An asparagine on the face of a helix, flanked by aliphatic side chains, marks this site on a four-helix bundle protein from a Bacteroidota bacterium. The binder is a nanobody, numbered sequentially along its chain. All structures and effects described here are computed predictions for the interface, not measurements.

Target: MEKQQRSQQLIDRAKEQAIAVINLADALPVTRSADVMARQIIRSAASVGANYRAACRARSHAEFVSKMHDVQEEADETQYWLELLFRKGYIERAVYDVIAKEASELTAIFTASYTTARKNRV

Starting nanobody: QVQLVESGGGLVQAGGSLRLSCAASGRTFSTKVMGWFRQAPGKEREFVAAISKNGRSPYYADSVKGRFTISRDNAKNTVYLQMNSLKPEDTAVYYCAALFNLGANLSSDENGYWGQGTQVTVSS

This is the structural model for those sequences.
Amino acid sequence: MEKQQRSQQLIDRAKEQAIAVINLADALPVTRSADVMARQIIRSAASVGANYRAACRARSHAEFVSKMHDVQEEADETQYWLELLFRKGYIERAVYDVIAKEASELTAIFTASYTTARKNRV
Amino acid sequence: QVQLVESGGGLVQAGGSLRLSCAASGRTFSTKVMGWFRQAPGKEREFVAAISKNGRSPYYADSVKGRFTISRDNAKNTVYLQMNSLKPEDTAVYYCAALFNLGANLSSDENGYWGQGTQVTVSS
């Protein structure tokens, strides 16, 4: 019950982050490189939530660990694309700070979950 | 072409509240990120807040976070800025803008259509 509630809260939080990333992508300058990076960040941000939801439905601990590895990789990739967009000047600093803070927090959460799950093999 | 008209400015005591409104003419309001900016005498125009096209993703300057709330009503072609816990440092002309993008040139005249501004004065 408590564990299921926490998992659902993280699923929802990752979904809201993906929506925020999509809204940001729609507000980028119109350039070829912005278009390329927009496609990449939308994919990676949406994949965080999708893979975490799949991890929560894993049929074994080994499957959960494997899915959590994917989740933390996609979360880290989302941070990478955000940093590139910011360094290119495609998102303003105050806008970047909001999105990047949440992306960093989710990466930390999922990395810790992966690390713990990997250590606690059954 | 977009015409933007701000309203709701005035004189208010510190700690008070004001609600700014910006009415947009034309059919393109819902296709633009909307923003609020301010310019105090002798200072550059600075970003205050912006809100995504569908109203779900707001952005705030650090100086107003927690005190100001941006919202939009696309049916009324209007964007709002609710300003609470006002401080004398918030005194400025406030401008509404329909922004082309959220890039590094956010505050430039070329990055959007701009209103004429409304004065907000916060007395101590």

That asparagine, the target's Asn23, meets the nanobody's CDR2 residues Ser52 and Ser57. Also in CDR2, Lys53 hydrogen-bonds to the target's Asp26 backbone, Arg56 pairs with Glu16, and Tyr59 rests on Val95 and Ile99. CDR3 lies against the target's loops. Each trial mutates the baseline, the best design so far.

The first trial, S52D+S57K+L106G, is expected to be a much weaker binder. It puts charges in place of both serines at Asn23 and strips away the CDR3 leucine covering the target's Glu92. No reliable pose emerges, and any of the three could be responsible.

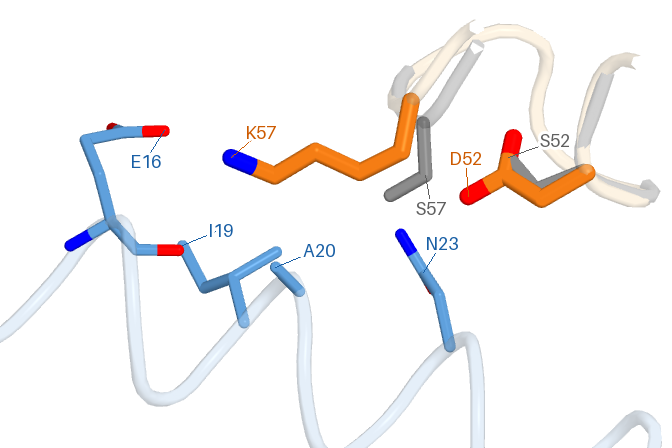
S52D and S57K superimposed on the earlier pose near target Glu16, Ile19 and Asn23, with old side chains gray, new ones orange and target residues blue. Dashes in these pictures mark polar contacts in a single prediction; the text goes by what most predictions agree on, which may be fewer bonds.

With N54D+Y59F+E110R, predicted affinity increases. Asn54 only grazed the target's Asn23, whereas Asp54 hydrogen-bonds to it, a carboxylate being a good acceptor for an amide. Phe59 keeps Val95 and Ile99 and adds Val98, suggesting that this greasy patch suits a ring without a hydroxyl. Arg56 also gains contact with Ile19, while position 110 in CDR3 makes no lasting contact before or after. The credit cannot be divided, and all three mutations enter the baseline.

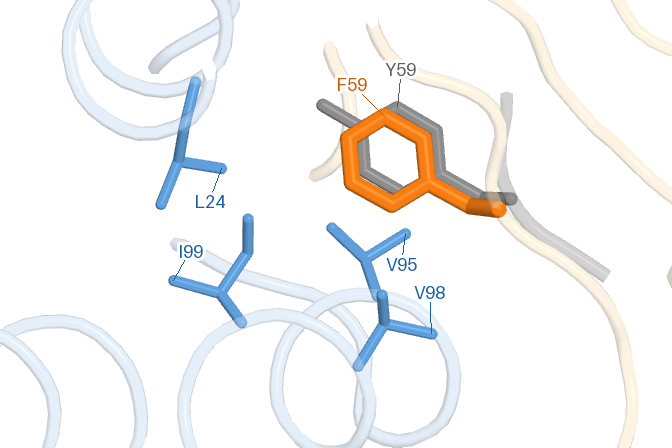
Y59F beside target Val95, Val98 and Ile99.

S52Q+L102F+G103P is a far poorer predicted binder, with no dependable pose. In the baseline, CDR3's Leu102 lies on the target's Ala27 and Val95 and forms main-chain hydrogen bonds with Ala27 and Glu92. A ring followed by proline may distort this arrangement, or glutamine may crowd Asn23.

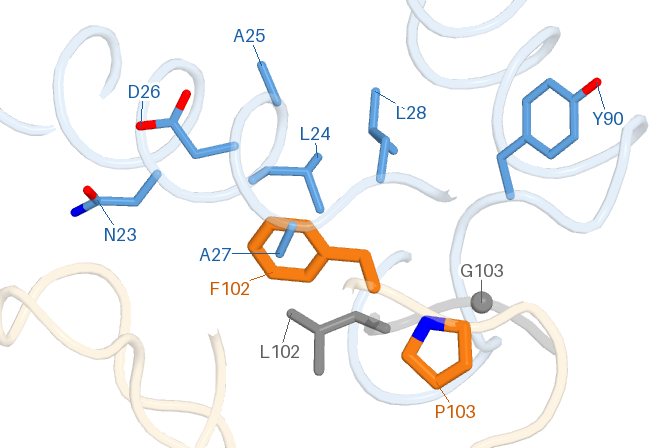
L102F and G103P overlaid on the earlier pose near target Leu24, Ala27 and Tyr90.

N101K+G103L+L106V is expected to reduce affinity sharply and leaves the docking uncertain. The nanobody's Asn101 had rested on the target's Pro29, Leu106 on Glu92, and Gly103 had skimmed the loop from Gly89 to Glu92. That glycine may leave little room for a side chain.

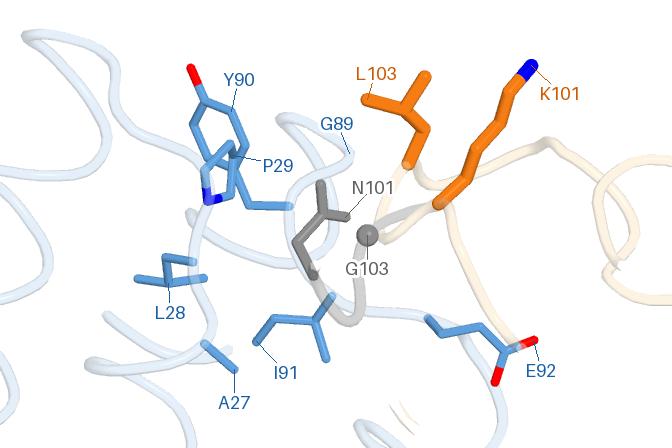
G103L and N101K near target Pro29, Gly89 and Tyr90.

Predicted affinity falls steeply with F59Y+A104P+L106A, and no pose is convincing. Tyrosine was compatible with the starting complex, so I suspect CDR3. Ala104 hydrogen-bonds through its backbone to the target's Gly89, and proline lacks an amide hydrogen and restricts the loop. Alanine at 106 also offers Glu92 less surface.

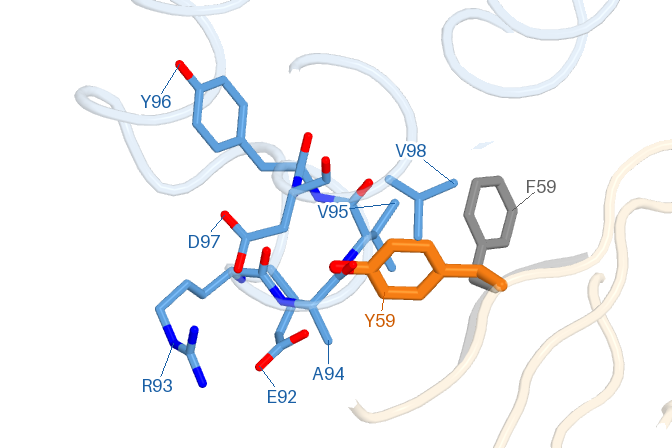
F59Y placed on the earlier pose beside target Val95 and Val98.

R56I+N101S+A104K is expected to be a considerably weaker binder. Ser101 still touches the target's Pro29, and Lys104 keeps both the packing and the backbone bond at Gly89. Ile56 retains Ile19 but cannot form the salt bridge to Glu16, the clearest loss and a plausible cause.

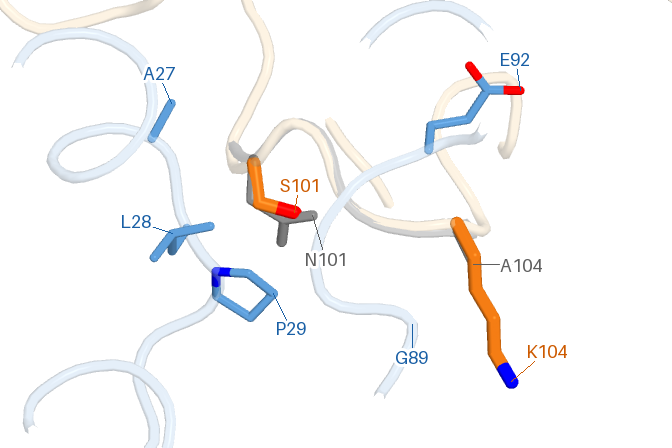
A104K and N101S near target Pro29, Gly89 and Glu92.

For S52Y+F59A, predicted affinity decreases greatly. The nanobody docks differently: Tyr52 leaves Asn23 for the target's Glu102, and Ala59 meets the target's Lys101 instead of the hydrophobic patch. Added bulk at 52 and the missing ring at 59 could each undermine the original fit.

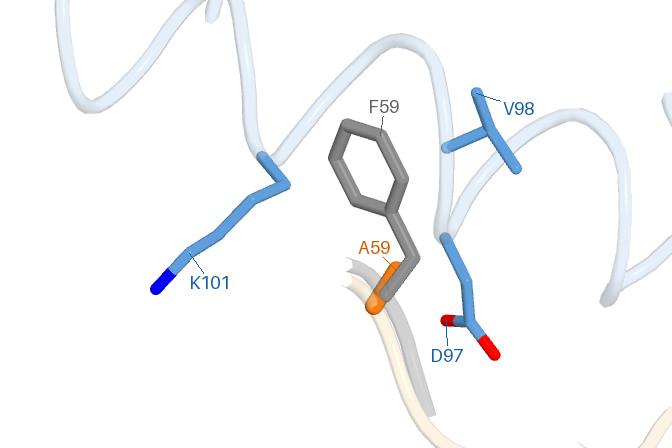
F59A near target Asp97, Val98 and Lys101, with the old binder overlaid on the new pose.

F59G+L102Q is a much poorer predicted binder and has no trustworthy pose. Both hydrophobic side chains on the target's Val95 go at once, one removed and the other made polar, presumably leaving little to bury against it.

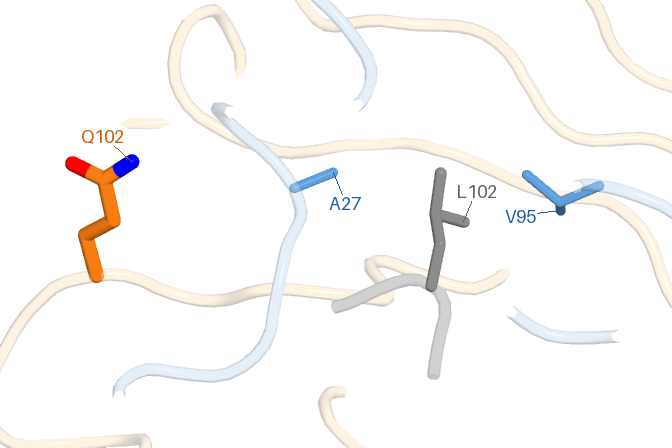
L102Q superimposed on the earlier pose beside target Ala27 and Val95.

L102R+G103K+L106I is expected to lower affinity substantially, with no settled pose. Two long cations replace the leucine on the target's Ala27 and Val95 and the adjoining glycine, and burying them would probably be costly. The milder swap at Glu92 cannot be judged separately here.

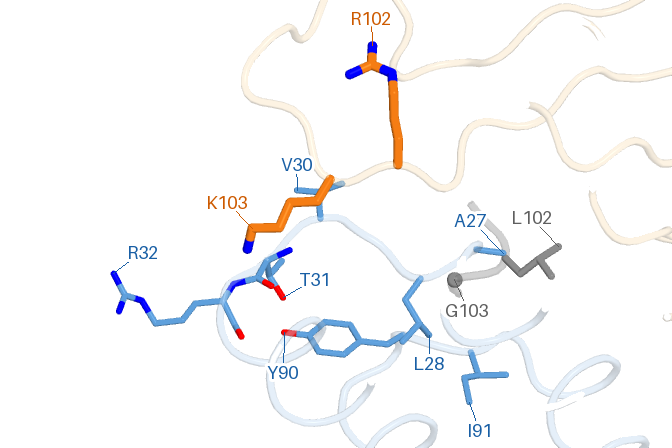
L102R and G103K overlaid on the earlier pose near target Ala27, Tyr90 and Ile91.

V33S+L102W+G103N is expected to be a far weaker binder, again without a credible pose. Val33, in CDR1, only brushed the target's Ala27, so the likelier difficulty is fitting tryptophan and asparagine where CDR3 approaches the target's backbone.

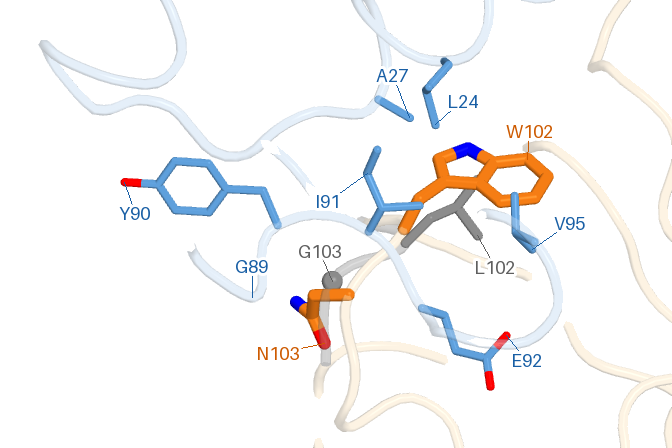
L102W and G103N near target Ala27, Glu92 and Val95.

Predicted affinity drops markedly with K53R+D54T+L106E, and the placement becomes unreliable. The baseline's Lys53 hardly reaches the target's Asp26, so it has little to lose. Threonine, however, removes the carboxylate bonded to Asn23, and glutamate at 106 may be repelled by the target's Glu92.

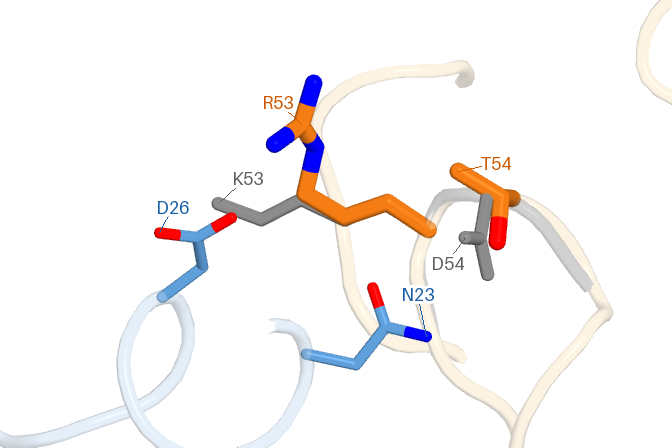
K53R and D54T placed on the earlier pose beside target Asn23 and Asp26.

V33F+F59Y+N101Y is a far poorer predicted binder. Yet Phe33 now lies against the target's Asn23 and Ala27, Tyr101 adds Leu28 to Pro29, and Lys53 gains a salt bridge with Asp26. Tyr59 keeps both valines but loses Ile99. These contacts do not readily explain so large a decline.

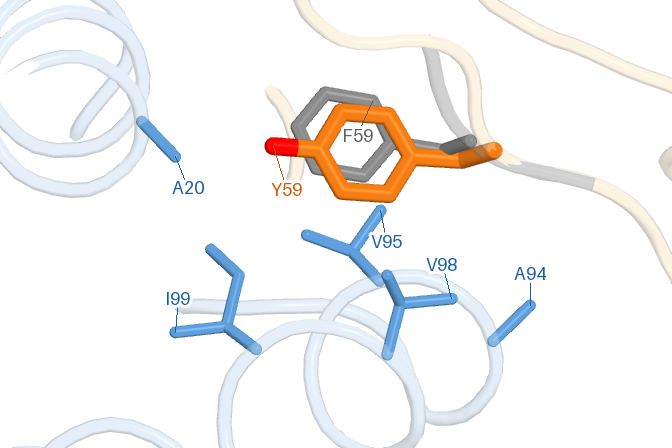
F59Y beside target Val95, Val98 and Ile99.

V33W+F59L is expected to reduce affinity greatly and yields no reliable pose. Leucine is hydrophobic but may not span the target's Val95, Val98 and Ile99 as the ring does, while tryptophan may be too large beside Ala27.

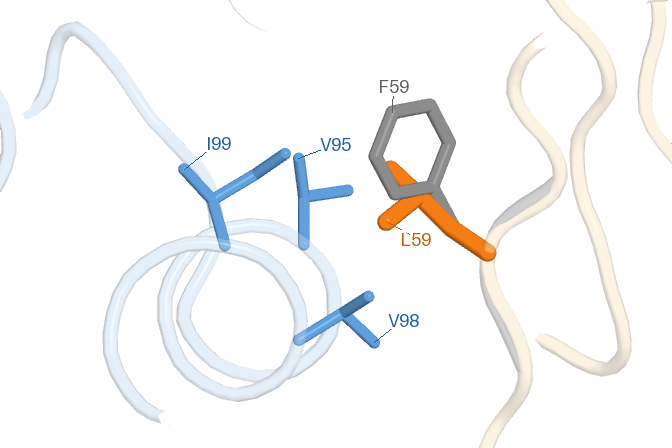
F59L overlaid on the earlier pose near target Val95, Val98 and Ile99.

With S52N+L102M, predicted affinity decreases sharply. Both changes look modest, yet the docking is uncertain. The space beside the target's Asn23 may admit only a small residue, or Ala27 and Val95 may need leucine's branched shape as well as its hydrophobicity.

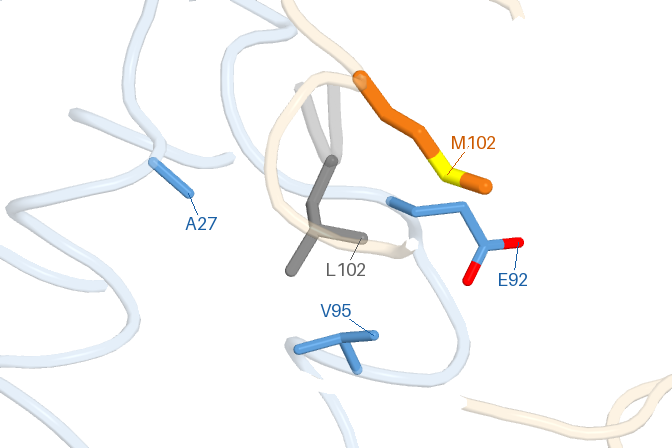
L102M beside target Ala27, Glu92 and Val95.

F59I+L102R+G103S is expected to be a much weaker binder, with no convincing pose. It removes the ring from the hydrophobic patch, puts charge where leucine met the target's Val95, and replaces the flexible glycine. Each is a plausible liability.

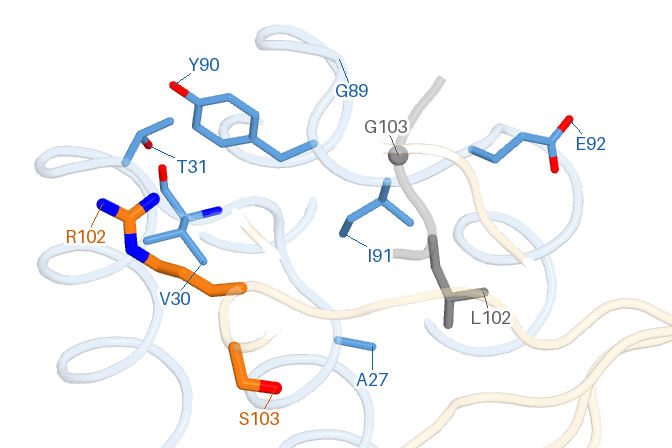
L102R and G103S superimposed on the earlier pose near target Ala27, Tyr90 and Glu92.

S57T+L106I is expected to enhance affinity. Thr57 preserves serine's hydrogen bond and packing with the target's Asn23 and also reaches Ala20, presumably through its extra methyl group. Ile106 covers Glu92 as leucine did, which suggests that the trouble with L102R+G103K+L106I lay in the cations. Threonine makes the visible gain, though it is not tested alone, and both mutations join the baseline.

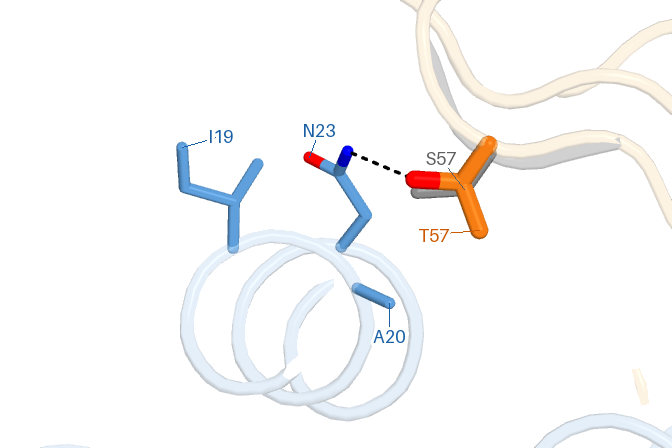
S57T beside target Ile19, Ala20 and Asn23.

The best design overall carries N54D+S57T+Y59F+L106I+E110R. It has a confidently modelled interface and is a far better predicted binder than the starting nanobody.

Final nanobody: QVQLVESGGGLVQAGGSLRLSCAASGRTFSTKVMGWFRQAPGKEREFVAAISKDGRTPFYADSVKGRFTISRDNAKNTVYLQMNSLKPEDTAVYYCAALFNLGANISSDRNGYWGQGTQVTVSS

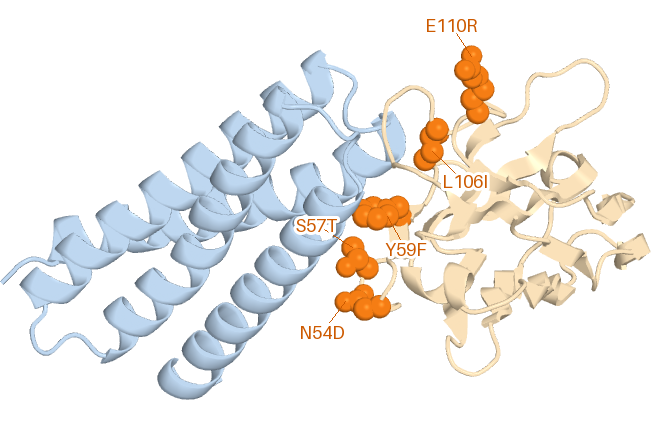
The final complex, with the target pale blue, the binder pale orange and side chains that differ from the start as orange spheres.

The predictions favor compact polar side chains around the target's Asn23: Ser52, Asp54 and Thr57 all hydrogen-bond to it in the final model. Arg56 supplies a cation for Glu16 and an aliphatic stem for Ile19. Phe59 covers Val95, Val98 and Ile99, with framework Phe47 on neighboring Ala94. In CDR3, the models favor Asn101 on Pro29, Leu102 on Ala27 and Val95, glycine at 103, and leucine or isoleucine at 106 over Glu92, with the backbone bonds from Leu102 and Ala104 intact.

They disfavor enlarging position 52, losing the ring at 59 or the charge at 56, replacing Leu102 or Gly103, and putting large aromatics at 33, although each of these is seen only alongside other mutations. Framework Asp62 remains close to the target's Asp97, a possible repulsion that is untested. Above all, the predictions favor modest refinements that preserve the polar cluster, the hydrophobic patch and the backbone pairing together.